Engineer: The target is the HicB-like antitoxin of toxin-antitoxin system domain-containing protein from Pseudomonas.

Target sequence: MHYPIIIEWGDERTAPGIEIPDIPGAVTAGATFEEAYDAAIEIVQTLLQKIRAEGLQIPLPTSVNKHRDNPEFAGRGWGMLKI

Starting nanobody, numbered sequentially along the chain: EVQLVESGGGLVQPGGSLRLSCAASGRTSSIKTMAWFRQAPGQEREFVAGIIWAGGRTLYADSVRGRFTNSRDNSKNTLYLQMNSLRAEDTAVYYCAAGTRNALIGYYPGIGLDYWGQGTLVTVSS

A model of the two together, with the target as the first chain:
Amino acid sequence: MHYPIIIEWGDERTAPGIEIPDIPGAVTAGATFEEAYDAAIEIVQTLLQKIRAEGLQIPLPTSVNKHRDNPEFAGRGWGMLKI
Amino acid sequence: EVQLVESGGGLVQPGGSLRLSCAASGRTSSIKTMAWFRQAPGQEREFVAGIIWAGGRTLYADSVRGRFTNSRDNSKNTLYLQMNSLRAEDTAVYYCAAGTRNALIGYYPGIGLDYWGQGTLVTVSS
């Protein structure tokens, strides 16, 4: 499964981070983007395991193009989280 | 082990302001994420605001965006929640939570948050 992610590269005052639009309220950070990405993999895998164990419907990934037209996400950098 | 203690709750009129504090003690060097949740009677616990400690990345629930502000005191291991323009629907017990991962999923409060305080009551009433 591939979730579109919003990439925050960070600067001198903010850490690199990731937002996952199809998993509401999901954010990660790290000292590097790789750490933020690894944190995203771990927390999403944990979430999906918990949702499946409860017999509930998992949040499904949608396309980057669906999110790119949202004004809230204008000008953002995009990638994919492979689960 | 980490202990979290909330304070600053109380009775306030609609339109008023209140500042909550969450003091962390114990093995605080392992904390990477802190957040506020709230629970009104008869409702599930809901995410209010969170911060990933490194770099100060913040996240807010839509219902409080623009009214509530997370901040931290670098010297005291303390998370603050400044609550402005309070409304009756903000009435709840407010809980502080902390986790050891650089990740927060606000919609799912049991994920990545291992430590919880006992809560502080906020009542917004005329």
């Amino acid at each position: 499964m591939h979730y579109p992610i919003i990439i925050e590269w960070g600067d001198e005052r903010t850490a690199p981070g990731i937002e996952i639009p199809d998993i509401p309220g999901a954010v990660t950070a790290g000292a590097t983007f790789e750490e933020a990405y690894d944190a995203a993999i771990e927390i999403v895998q944990t979430l999906l395991q918990k949702i499946r164990a409860e017999g509930l419907q998992i949040p499904l990934p949608t396309s980057v193009n669906k999110h790119r037209d949202n004004p809230e996400f204008a000008g953002r950098g995009w990638g994919m989280l492979k689960i | 082990e980490v202990q979290l203690v909330e304070s600053g709750g109380g009775l306030v009129q609609p339109g008023g302001s209140l500042r909550l504090s969450c003091a962390a003690s114990g093995r605080t060097s392992s904390i990477k994420t802190m957040a506020w949740f709230r629970q009104a009677p008869g409702q599930e616990r809901e995410f209010v605001a969170g911060i990933i400690w490194a770099g100060g990345r913040t996240l807010y629930a839509d219902s409080v965006r623009g009214r509530f502000t997370n901040s931290r005191d670098n010297s005291k291991n303390t998370l603050y929640l400044q609550m402005n323009s309070l409304r009756a629907e903000d009435t709840a017990v407010y809980y502080c939570a902390a986790g050891t991962r650089n990740a927060l999923i606000g919609y799912y409060p049991g994920i990545g948050l291992d430590y919880w305080g006992q809560g502080t009551l906020v009542t917004v009433s005329s």

Analyst: The structures and binding outcomes here are all computed predictions, not measurements.

Engineer: With p.Leu59Ile in the nanobody, is predicted binding stronger or weaker?

Analyst: Neither; it is comparable. In CDR2, leucine and isoleucine both rest against target Gly25 and Val27, so the different branching seems to matter little. The starting design remains our template.

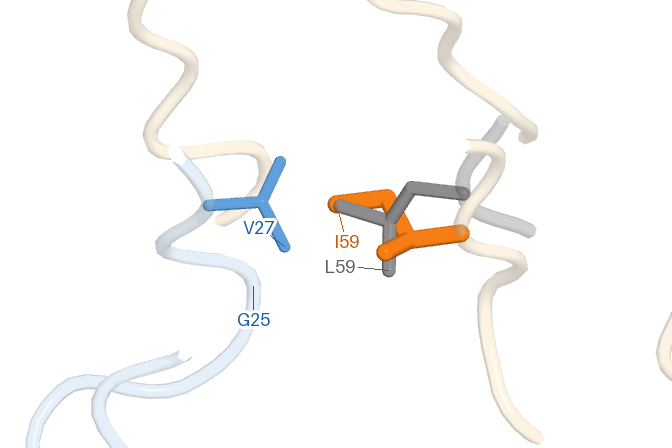
Close-up of p.Leu59Ile with target Gly25 and Val27, showing the old side chain in gray, the new one in orange and target residues in blue. Only one of the repeated predictions is pictured each time, with dashes for its possible hydrogen bonds; some don't hold up in repeat predictions, and the text doesn't count them.

Engineer: Is the target predicted to be held less tightly after p.Arg101Lys?

Analyst: No, about equally tightly. The CDR3 arginine only grazes target Glu42, while lysine forms a salt bridge with it. That brings no clear benefit, perhaps because water competes for the charges. The template stays.

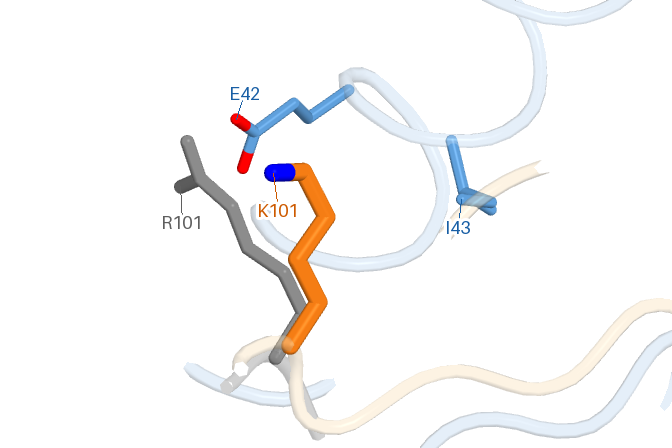
The p.Arg101Lys site with target Glu42 and Ile43.

Engineer: Would p.Gly55Leu + p.Tyr108Phe leave predicted binding unaffected?

Analyst: Yes, essentially. In CDR2, glycine skims target residues 13 to 15, whereas leucine leans on target Ala29. The CDR3 ring, now without its hydroxyl, keeps target Leu47 and trades Ile51 for Lys50. Neighboring contacts come and go, possibly cancelling out, and neither mutation is kept.

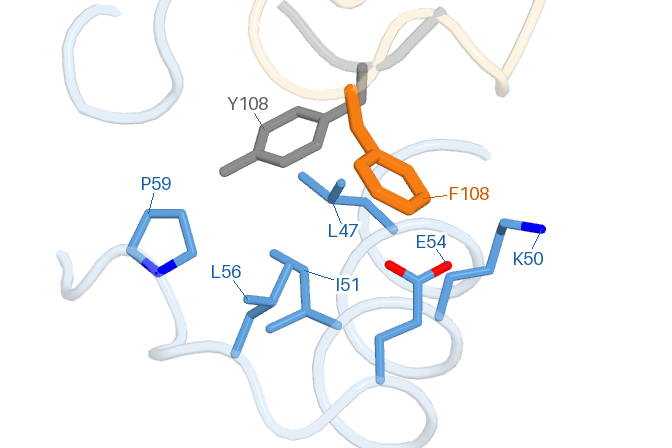
Close-up of p.Tyr108Phe with target Leu47, Lys50 and Ile51.

Engineer: Does p.Ala54Ile make a stronger or weaker binder in the prediction?

Analyst: Stronger. The CDR2 alanine hardly reaches target Ala15, but isoleucine settles against target Ala15, Ala29, Gly30 and Ala31. These small residues probably leave room for a larger hydrophobic side chain to bury surface. This design becomes the template.

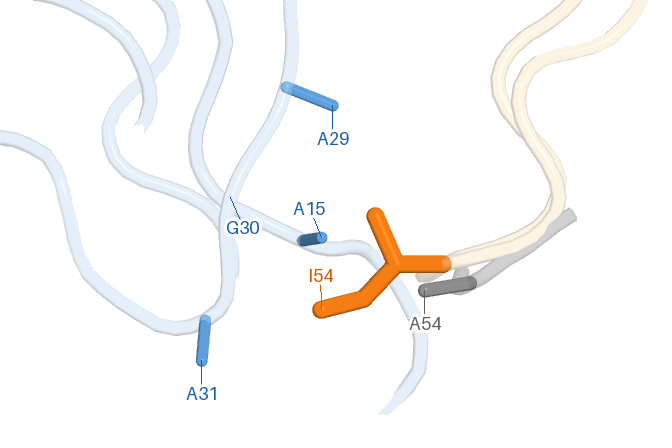
The p.Ala54Ile site with target Ala15, Ala29, Gly30 and Ala31.

Engineer: Will modelled binding loosen after p.Arg57Tyr + p.Gly106Leu?

Analyst: No, it is about as tight. In CDR2, arginine lies against target Glu8 and Gly17. Tyrosine hydrogen-bonds to the target backbone at Ala15 and Gly17 and also touches Pro16, Val27 and Ala29. In CDR3, leucine keeps glycine's backbone hydrogen bond to target Gly25 and adds packing there. Binder Leu59 and Arg101 lose some packing, which may offset the gains. The template is unchanged.

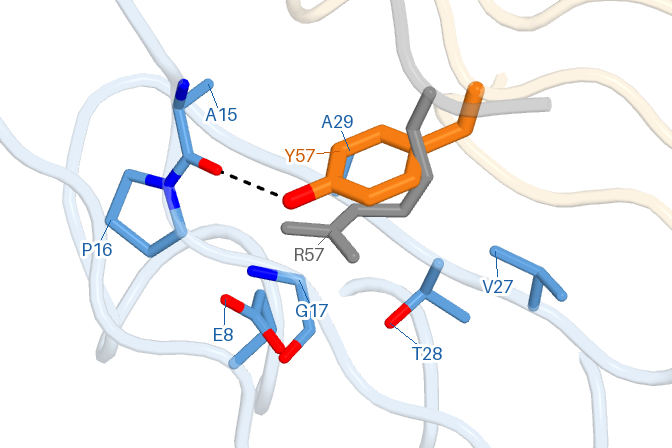
Close-up of p.Arg57Tyr with target Ala15, Pro16, Gly17, Val27 and Ala29.

Engineer: Is it true that p.Tyr107Met makes no difference to predicted binding?

Analyst: Yes, essentially none. Both side chains sit on target Pro24, suggesting that this CDR3 contact needs no aromatic ring. We stay with the template.

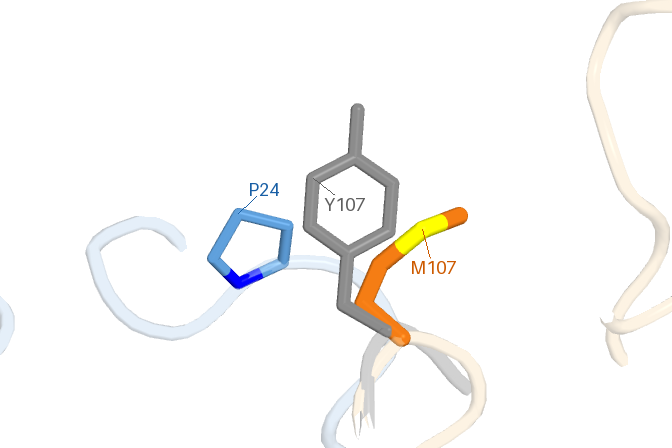
The p.Tyr107Met site with target Pro24.

Engineer: With p.Tyr107Asn + p.Gly112Thr, would you expect stronger or weaker binding?

Analyst: Stronger is the prediction. Asparagine touches target Pro24 as tyrosine does, and threonine, also in CDR3, only brushes target Ile43, like glycine. Binder Arg101 exchanges its contacts with target Ile43 and Thr46 for a salt bridge to Glu42, while binder Asp62 nears the like-charged target Glu72. These shifts don't clearly explain the gain, and neither mutation can be credited alone. Both enter the template.

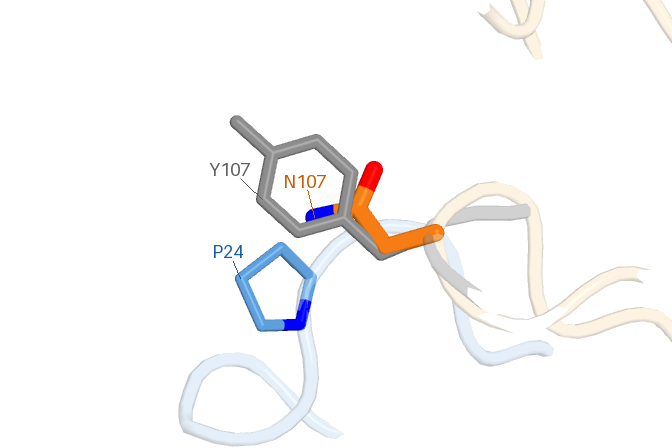
Close-up of p.Tyr107Asn with target Pro24.

Engineer: Is the target expected to be bound less tightly after p.Ile54Pro?

Analyst: Yes, less tightly. Proline keeps target Gly30 but loses isoleucine's contacts with Ala15, Ala29 and Ala31. Its compact ring probably cannot span the patch, and it also constrains the CDR2 backbone. Binder Ile54 stays.

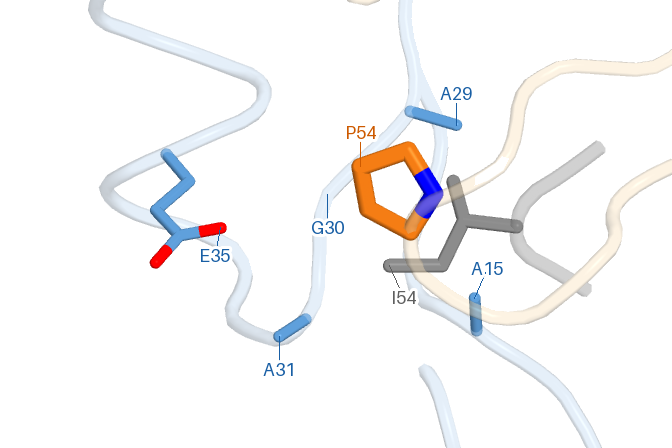
The p.Ile54Pro site with target Ala15, Ala29, Gly30 and Ala31.

Engineer: Would predicted binding be unaffected by p.Asn102Leu + p.Leu104Ser?

Analyst: No, it would drop sharply. In the template, these CDR3 residues hydrogen-bond backbone to backbone with a target strand, binder Asn102 to Ala29 and binder Leu104 to Val27. The mutant has no reliable placement, so its contacts can't be read. The original side chains may support that pairing, but the two effects cannot be separated. Neither mutation is kept.

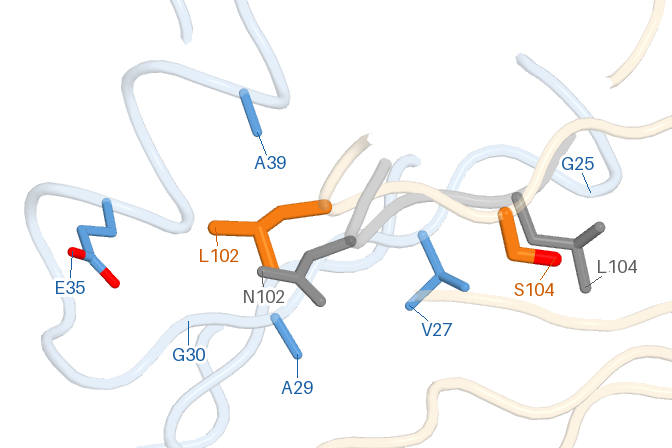
Close-up of p.Asn102Leu + p.Leu104Ser with target Val27 and Ala29.

Engineer: What about p.Asn102Leu + p.Ile105Ser: a stronger or weaker predicted binder?

Analyst: Much weaker. Binder Leu102 retains the backbone bond to target Ala29 and now touches Glu35, an acidic partner for a greasy side chain. Binder Ile105 nestles against target Ala26, Ile43 and Leu47, whereas serine only skims Gly25, Ala26 and Ile43. Losing that hydrophobic packing is a plausible cause, though the change at 102 could contribute. The template stands.

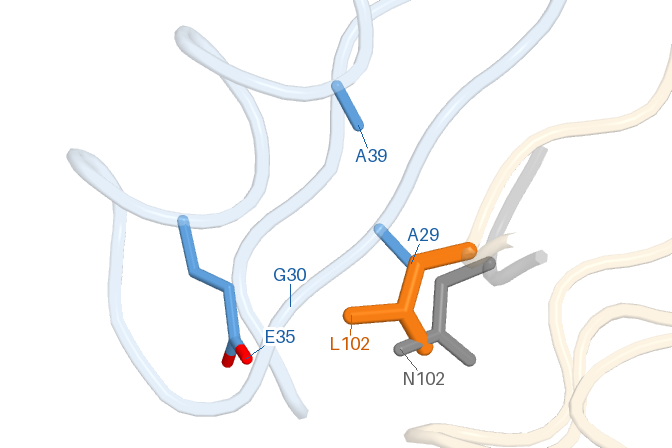
The p.Asn102Leu site with target Ala29 and Glu35.

Engineer: Will p.Gly106Ser loosen the modelled hold on the target?

Analyst: No, it tightens it. Serine makes the same backbone bond to target Gly25 as glycine, so the local contacts don't explain the gain. Farther off, binder Arg57 swaps a hydrogen bond to target Ala15 for a salt bridge with Glu19, and binder Asp62 is no longer near target Glu72. Whether those shifts matter is uncertain. This is the new template.

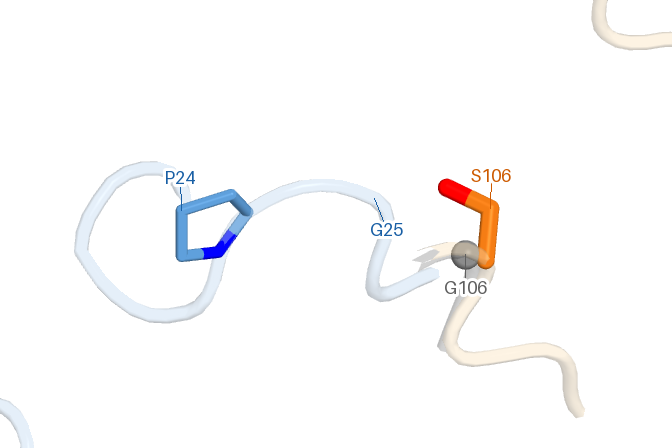
Close-up of p.Gly106Ser with target Pro24 and Gly25.

Engineer: Is it true that p.Tyr108Leu leaves predicted binding as it is?

Analyst: No, binding drops. Tyrosine covers Leu47 and Ile51 on the target helix, while leucine reaches only Leu47. Binder Ile105 also trades target Leu47 for Ile23. Since phenylalanine is tolerated in the earlier double mutant, an aromatic ring's breadth seems useful here. Binder Tyr108 stays.

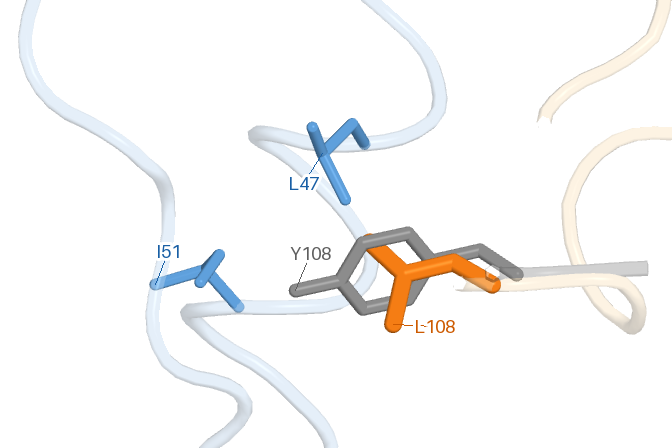
The p.Tyr108Leu site with target Leu47 and Ile51.

Engineer: If we make p.Ser106Pro, is predicted binding stronger or weaker?

Analyst: Neither; it is much as before. Proline has no amide hydrogen to donate, and it replaces the backbone bond to target Gly25 with packing against that residue. Binder Asn107 and Thr112 also lose their packing. The Gly25 bond thus appears replaceable, but serine remains in the template.

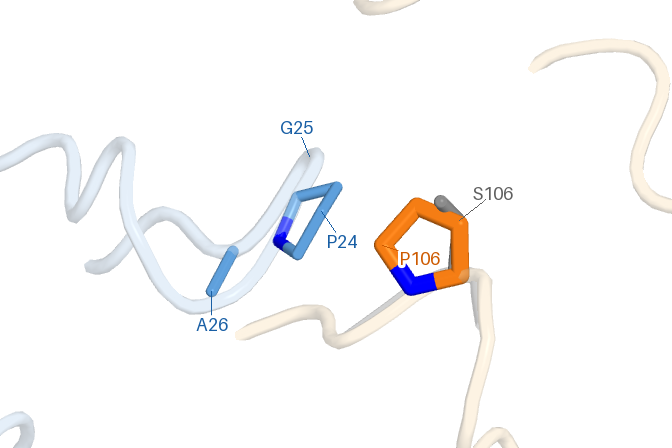
Close-up of p.Ser106Pro with target Pro24, Gly25 and Ala26.

Engineer: Is the predicted grip looser after p.Gly55Ser + p.Ser106Arg?

Analyst: No, it is about the same. Binder Ser55, like glycine, only grazes target Thr14 and Ala15, adding a faint touch on Ala29. Arginine keeps the backbone bond to target Gly25 and rests against it, with no salt bridge. Both sites seem to have room to spare, and the template is unchanged.

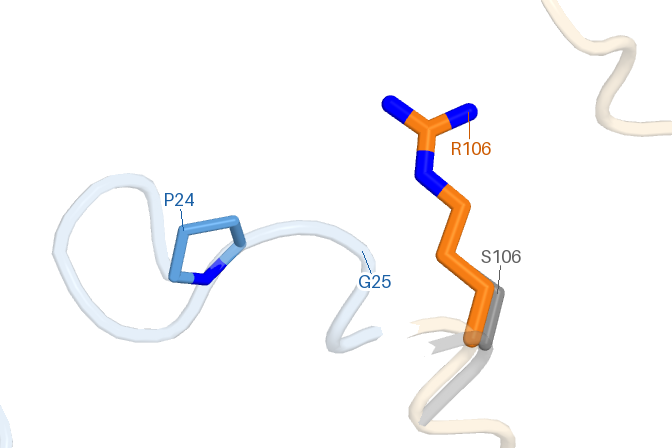
The p.Ser106Arg site with target Pro24 and Gly25.

Engineer: Would p.Arg57Ala leave modelled binding unaffected?

Analyst: Yes, essentially. Arginine touches target Gly17 and pairs with Glu19, while alanine makes no lasting contact. That salt bridge therefore seems to contribute little, and is an unlikely explanation for the gain with p.Gly106Ser. The template keeps arginine.

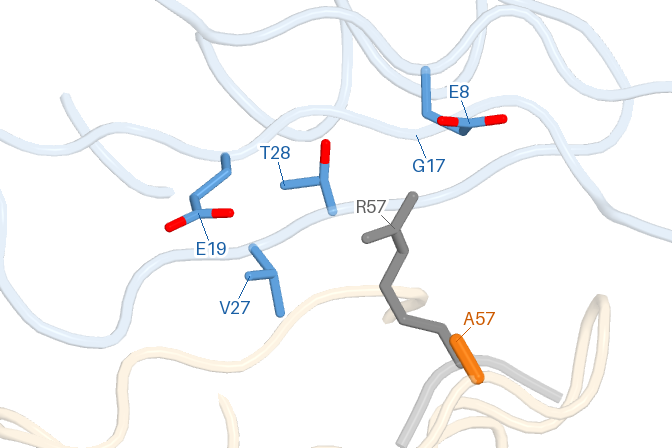
Close-up of p.Arg57Ala with target Gly17 and Glu19.

Engineer: With p.Leu104Arg, would you call the predicted binder stronger or weaker?

Analyst: Far weaker. Leucine bonds through its backbone to target Val27, and with arginine no trustworthy complex emerges. Any residue but proline could in principle make that bond, so the contacts don't explain the loss. Leucine may support the shape of CDR3, or a charge may be hard to bury here. Serine at this position also accompanies a large drop. The mutation is not kept.

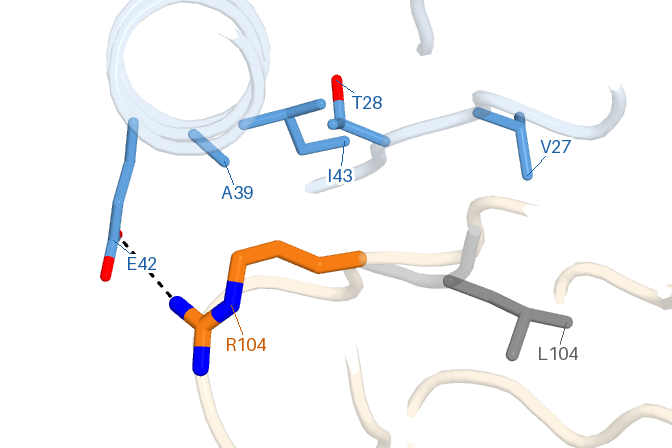
The p.Leu104Arg site with target Val27, Thr28 and Ile43.

Engineer: Which design is best overall?

Analyst: The one carrying p.Ala54Ile + p.Gly106Ser + p.Tyr107Asn + p.Gly112Thr. It is predicted to bind far better than the start, with moderate confidence in the interface.

Final sequence: EVQLVESGGGLVQPGGSLRLSCAASGRTSSIKTMAWFRQAPGQEREFVAGIIWIGGRTLYADSVRGRFTNSRDNSKNTLYLQMNSLRAEDTAVYYCAAGTRNALISNYPGITLDYWGQGTLVTVSS

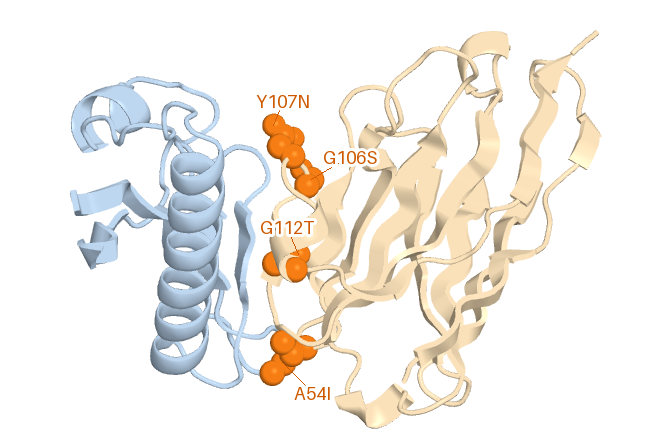
The whole final complex, with the target in pale blue, the binder in pale orange and side chains that differ from the start as orange spheres.

Engineer: What does this target want from a binder?

Analyst: The predictions favor a CDR3 that pairs its backbone with the target strand at Val27 and Ala29 and lays hydrophobic side chains on the helix bearing Ile43, Leu47 and Ile51. That means leucine at binder 104, an aromatic ring at 108 and probably isoleucine at 105 and asparagine at 102, though those two are only changed in pairs. Binder Ile52, Ala103 and Ile111 also pack at the interface but are untested.

In CDR2, the predictions favor a sizeable hydrophobe such as isoleucine at 54, covering target Ala15 and Ala29 to Ala31. Serine at binder 106 beats glycine, as does the Asn107 and Thr112 pair over the original residues, for reasons that remain unclear. Binder positions 55, 57, 59 and 101 tolerate the changes tried, and the salt bridges from 57 and 101 show no clear benefit. The changes to avoid are alanine or proline at 54, leucine at 108, arginine at 104, and leucine at 102 combined with serine at 104 or 105.